Client: The target is 7,8-dihydroneopterin aldolase from a Chloroflexota bacterium: MTHAALSVQSIAMTDKIILRGAQFHGKHGVSPEERVVGGRIIVDVTIEYDLARAGASDDLADTISYSDVFKTVRHLVEDTESLLLETLAYKISDALFEKFPIAAATVYVRKQPPPIRGVVESAGVEIHRVRETP

The starting nanobody, numbered sequentially along its chain, is: QVQLVESGGGLVQAGGSLRLSCAASGFTVITYNMYWYRQAPGKEREWVAAIKKGSDKTRYADSVKGRFTISRDNAKNTVYLQMNSLKPEDTAVYYCNVLIKESNERQYDYWGQGTQVTVSA

In silico complex, binder last:
């Protein structure tokens, strides 16, 4: 066996649940005016979680529902305020780790359009966090 | 409250058999899908077998199909893994597992401490 063959098999073992392009109206920004008016916030979430059980059982009870992930994200974006998108991203990831037995999460939060003079489609932050072993 | 305790592991020669037990407390095994996983040294934990809540429907990883059988004893609140035709590749710590969704949309994976199975050539 070559190292390349083992490498390919290892890569295939990582499973993900993905929520992409979730759009909300949220009150996040350093300027007070931005927090009063709000703006469009878009969130992508990638959760690392073992999907073999759900694949075997065809049972929603064996996986993490993307609807539950969406509701968690919606709450943090719509019902809380922050100065920084970094803070919002960390709040979202904290909530995901608290609610779900996930191994890792990638959270990408952006303003579209951003409050920037010029032609910029979006601006945001992306964080990646792994569950710390107790 | 929720606890899973595996037992029945040991040293066995290739071709031999073992039966693992997973005694559960804090929940009723018939009401949840129940799983066996294993972890060989230096490898990721991998799914082995499943038994569906409320039924006798079972599923297996390809590497163990035809050799392993998962079953449940509801009176003892215990799940079993019968392992036949064991191979050295089956050497691993075997874990019992359940995923429980609580009322506030929170979900928890519960694992036992595991039981060692060693298959000698």
């Amino acid at each position: 066996m070559t190292h390349a063959a083992l490498s390919v098999q290892s890569i295939a073992m990582t499973d993900k649940i993905i929520l992409r392009g979730a759009q909300f109206h949220g009150k996040h920004g350093v300027s007070p005016e931005e927090r009063v008016v709000g703006g469009r916030i878009i969130v992508d979430v990638t959760i690392e979680y073992d999907l073999a059980r759900a694949g075997a059982s065809d049972d929603l009870a064996d996986t993490i529902s993307y609807s539950d992930v969406f509701k968690t994200v919606r709450h943090l974006v719509e019902d809380t305020e922050s100065l920084l998108l970094e803070t919002l991203a960390y709040k979202i990831s904290d909530a995901l780790f608290e609610k779900f037995p996930i191994a890792a999460a990638t959270v990408y939060v952006r303003k579209q359009p951003p409050p920037i003079r010029g032609v910029v489609e979006s601006a945001g932050v992306e964080i990646h966090r792994v569950r710390e072993t107790p | 409250q929720v606890q899973l305790v595996e037992s029945g592991g040991g040293l066995v020669q290739a071709g031999g058999s073992l039966r693992l037990s997973c005694a559960a407390s804090g929940f009723t095994v018939i009401t949840y899908n129940m799983y066996w996983y294993r972890q060989a040294p230096g490898k990721e934990r991998e799914w082995v077998a499943a038994i569906k809540k409320g039924s006798d429907k079972t599923r297996y990883a390809d590497s163990v199909k035809g050799r392993f059988t998962i079953s449940r004893d509801n009176a003892k609140n215990t799940v079993y893994l019968q392992m036949n035709s064991l191979k050295p590749e089956d050497t691993a710590v075997y874990y019992c597992n359940v995923l429980i969704k609580e009322s506030n949309e929170r979900q928890y994976d519960y694992w036992g401490q595991g039981t060692q199975v060693t298959v000698s050539a």

Consultant: None of these binders has been made or tested, so every structure and binding effect is a prediction.

Client: What happens in the first trial, with the binder changes Asn97Gln and Asp109Val?

Consultant: The pair is disfavored by the calculation. In the starting CDR3, Asn97 hydrogen-bonds to target Arg53, while Asp109 forms a salt bridge with that arginine and a hydrogen bond with target Tyr49. The variant has no reliable pose. Valine cannot make those polar contacts, but the longer glutamine may share the blame.

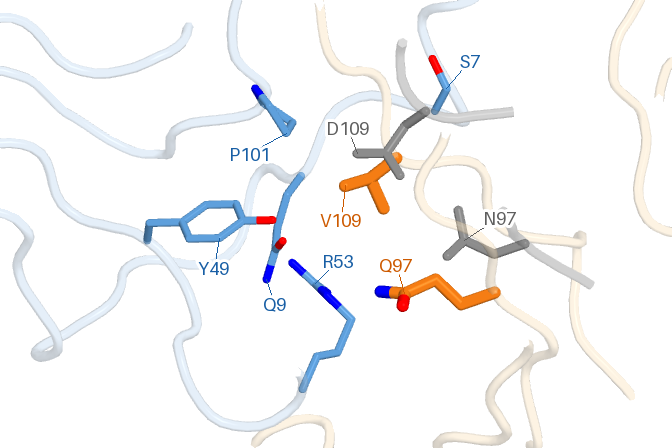
Asn97Gln and Asp109Val near target Tyr49, Arg53 and Pro101, with old side chains gray, new ones orange and target residues blue. Throughout, dashed lines are the polar contacts of just the one model drawn; only those that persist from model to model count as bonds in the text.

Client: What about Asn33Lys in CDR1?

Consultant: It is expected to hurt badly. Asn33 hydrogen-bonds to Asp59 and Asp62 in a target loop. Lysine offers a complementary charge, yet no dependable binding arrangement emerges. Perhaps it is too long for a spot that suits a short amide.

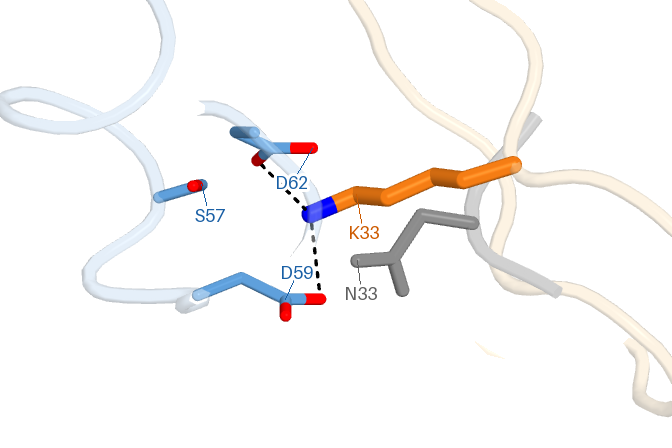
Asn33Lys beside target Ser57, Asp59 and Asp62.

Client: And Lys101Arg with Arg106Glu?

Consultant: That variant is inferior by the score. Binder Lys101 and Arg106 form salt bridges with target Asp68 and Glu98, respectively. The new contacts are uncertain, though glutamate at 106 plausibly turns attraction into repulsion.

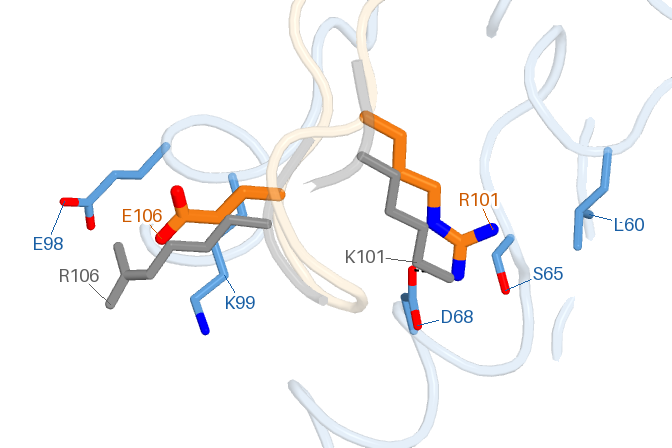
Lys101Arg and Arg106Glu with target Asp68, Glu98 and Lys99.

Client: How do Asn33His and Asp109Leu fare together?

Consultant: The calculation strongly disfavors them. Bulkier histidine may disturb the hydrogen bonds to target Asp59 and Asp62, and leucine has no charge to pair with target Arg53. The binder cannot be placed reliably, and this trial does not separate the two effects.

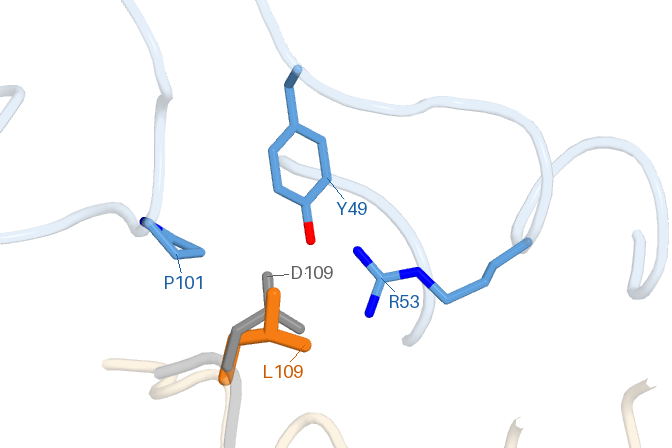
Asp109Leu, overlaid on the earlier design's pose, near target Tyr49, Arg53 and Pro101.

Client: What does Lys53Arg do in the binder's CDR2?

Consultant: The score is essentially unchanged. Either side chain forms a salt bridge with target Asp59, suggesting that charge matters more than shape here. Lysine stays.

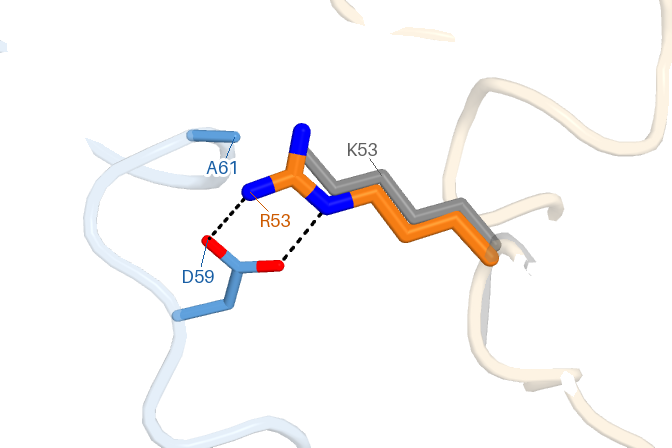
Binder Lys53Arg beside target Asp59 and Ala61.

Client: And Gln107Arg?

Consultant: This change is expected to hurt. Gln107 hydrogen-bonds to the backbone of target Thr63, pairs backbone to backbone with target Lys99 and rests against target Phe100. Arginine yields no trustworthy pose, possibly because it overshoots that close fit.

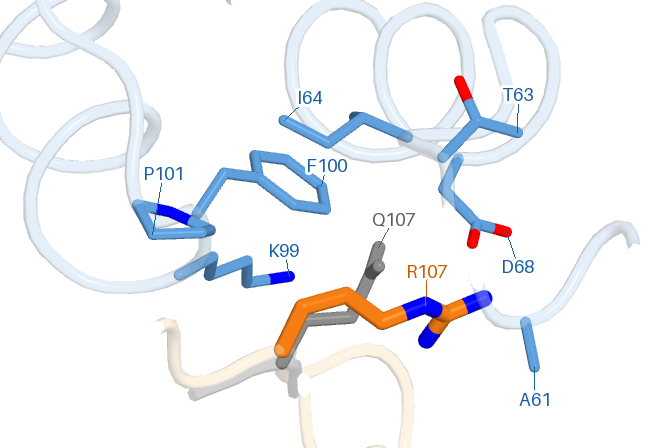
Gln107Arg among target Thr63, Lys99 and Phe100.

Client: What comes of Arg59Tyr plus Leu99Arg?

Consultant: By the score it is inferior, so the starting sequence remains the working design. Binder Arg59 lies against target Ala56 and hydrogen-bonds to its backbone, while binder Leu99 touches target Asp62. The new geometry is unresolved, and disturbing either contact could explain the result.

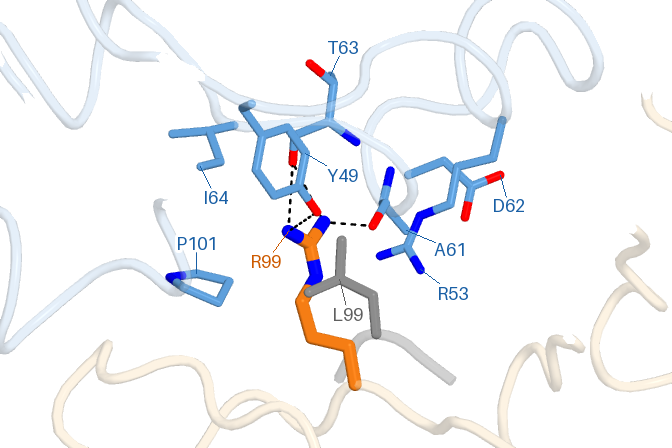
Leu99Arg near target Arg53 and Asp62.

Client: How about Leu99Ile with Glu105Ser?

Consultant: The calculation favors this pair, and it enters the working design. Ile99 keeps the contact with target Asp62 and also reaches target Arg53. Ser105 merely grazes target Lys99 and Phe100, but removes a negative charge that sat near target Asp68. Better packing, less repulsion or both may be responsible. Elsewhere, binder Tyr35 gains a hydrogen bond to the backbone of target Arg53 and binder Glu44 meets target Ser10, while binder Asp109 loses its hydrogen bond to target Tyr49.

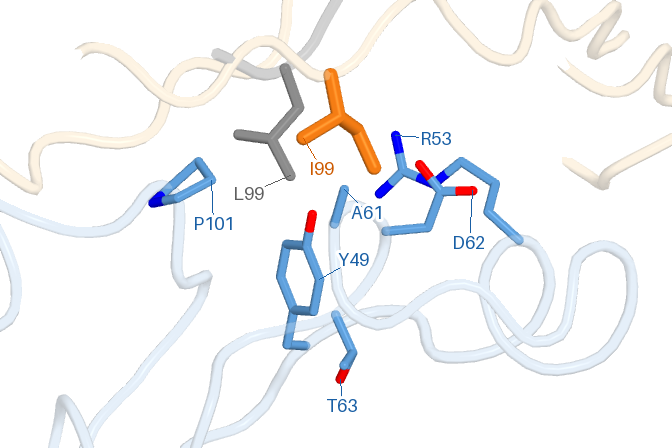
Leu99Ile with target Arg53 and Asp62.

Client: What is the effect of Asn97Thr?

Consultant: It is expected to help, and is carried forward. Both residues hydrogen-bond to target Arg53, and binder Glu44 loses its contact with target Ser10, so the contacts do not explain the gain. Threonine's preference for beta strands might contribute.

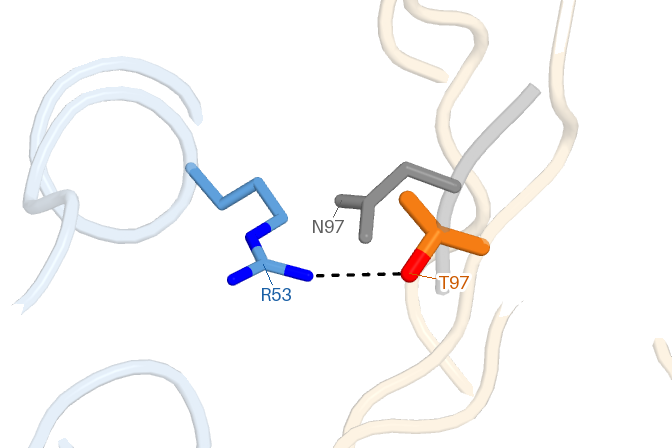
Asn97Thr beside target Arg53.

Client: And Lys101Arg combined with Ser105Gly?

Consultant: This variant is superior by the score and becomes the working design. The salt bridge from binder Lys101 to target Asp68 dwindles to a glancing contact, and Gly105 only brushes target Lys99. However, binder Gln107 gains a hydrogen bond to the backbone of target Ala61. Glycine may let CDR3 settle differently, though neither change can be credited alone.

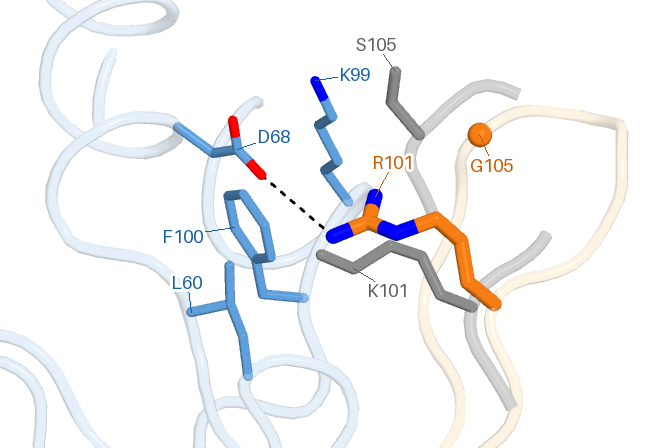
Lys101Arg and Ser105Gly near target Asp68, Lys99 and Phe100.

Client: What about Asn104Ser?

Consultant: The calculation is indifferent, and asparagine stays. Neither residue makes a lasting contact with the target, which probably explains why.

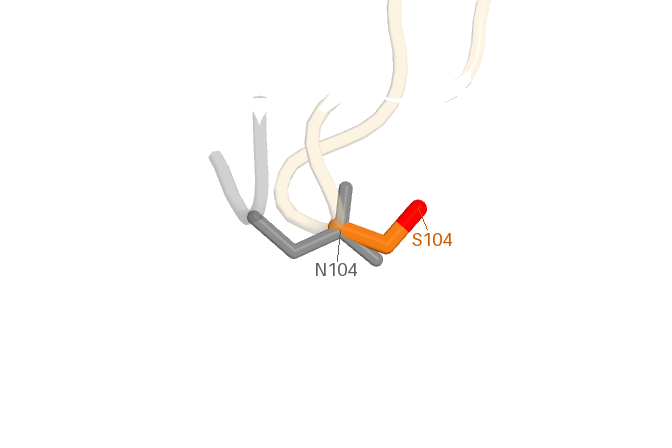
Asn104Ser, with no target residue close enough to draw.

Client: And Asp109Leu by itself?

Consultant: It is heavily disfavored by the calculation. In the working design, Asp109 again hydrogen-bonds to target Tyr49, forms its salt bridge with target Arg53 and sits against target Tyr49 and Pro101. Leucine retains only the Pro101 contact, and binder Gln107 loses its bond to target Ala61. Hydrophobic bulk apparently cannot replace the carboxylate, which also fits both earlier trials that removed it.

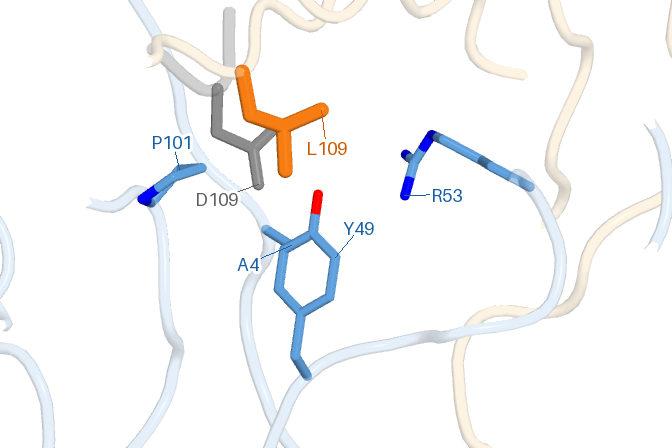
Asp109Leu among target Tyr49, Arg53 and Pro101.

Client: How does Lys53Arg do alongside Arg106Ile?

Consultant: The score is about level, so neither is kept. Binder Arg53 preserves the salt bridge to target Asp59. Ile106 gives up the salt bridge with target Glu98 and leans on target Lys99, while the pose shifts and binder Gln107 loses its bond to target Ala61. The new packing may offset those losses.

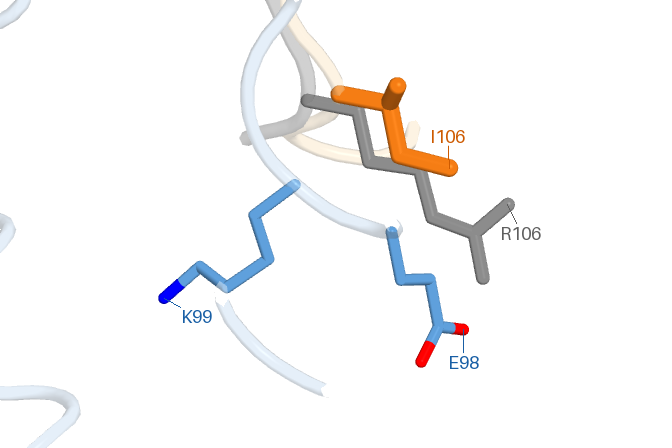
Arg106Ile beside target Glu98 and Lys99.

Client: What follows from Thr97Ile and Ile99Arg?

Consultant: They are expected to hurt greatly. Isoleucine lacks threonine's hydroxyl for bonding to target Arg53, and arginine at binder position 99 would bring positive charge where Ile99 touches that same target residue. Both explanations are tentative, since no convincing pose is found.

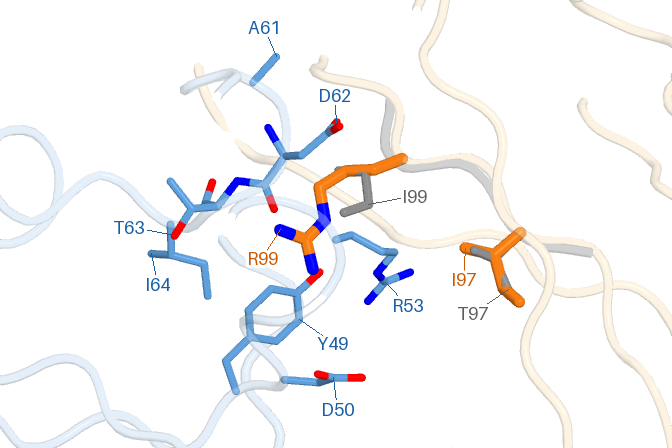
Thr97Ile and Ile99Arg, overlaid on the earlier design's pose, near target Arg53 and Asp62.

Client: And Tyr35Pro with Gly105Arg?

Consultant: The result is far inferior by the score. Binder Tyr35 hydrogen-bonds to target Ser57, Asp62 and the Arg53 backbone, whereas proline only rests against Arg53. That target arginine also loses its packing with binder Tyr37 and its salt bridge with binder Asp109. Arg105, like glycine, hardly reaches target Lys99, so proline is the likelier cause, though it is not tried alone.

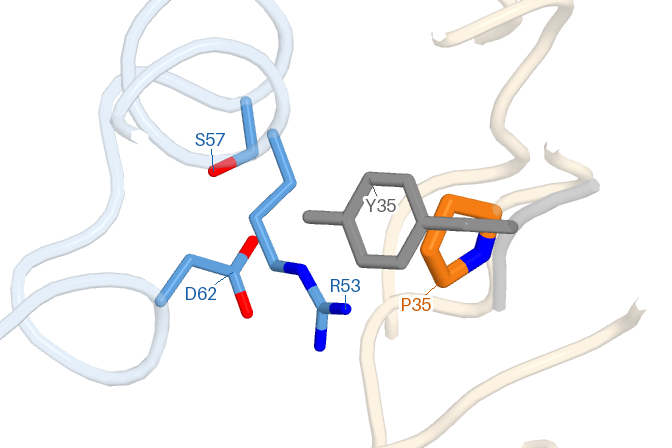
Tyr35Pro near target Arg53, Ser57 and Asp62.

Client: Which design comes out best overall?

Consultant: The one carrying Asn97Thr, Leu99Ile, Lys101Arg and Glu105Gly, which is far superior to the start by the score and has a confidently predicted interface: QVQLVESGGGLVQAGGSLRLSCAASGFTVITYNMYWYRQAPGKEREWVAAIKKGSDKTRYADSVKGRFTISRDNAKNTVYLQMNSLKPEDTAVYYCTVIIRESNGRQYDYWGQGTQVTVSA

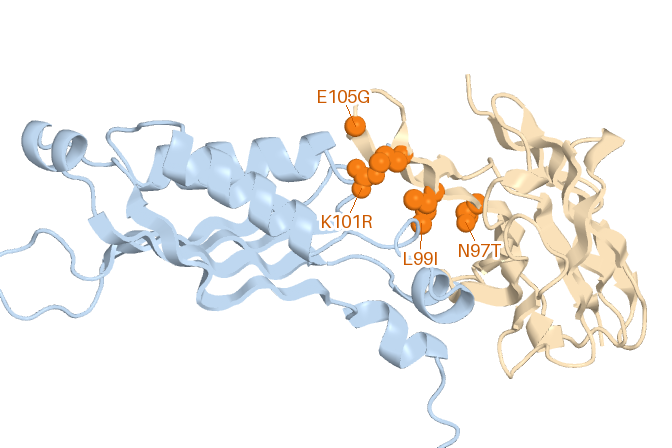
The final complex, with the target pale blue, the binder pale orange and side chains that differ from the start as orange spheres.

Client: What does this target want from a binder?

Consultant: The predictions favor surrounding target Arg53, on a helix, and target Asp62, in a loop. On the binder, that means a carboxylate at 109, a small hydrogen-bonding threonine at 97, a branched hydrophobic residue at 99 and a short amide at 33. Tyrosines at 35 and 37 supply both packing and hydrogen bonds.

Around that core, the favored binder keeps Trp47 and Arg59 against target Ala56, a positive residue at 53 facing target Asp59, and Gln107 bonding to the target backbone. Its position 105 is small and uncharged, while 104 and 106 appear more tolerant.

The predictions argue against a hydrophobic residue at 109, larger side chains at 33 and arginine at 107. From paired changes only, they also caution against proline at 35, arginine at 99, isoleucine at 97 and negative charge at 105 or 106.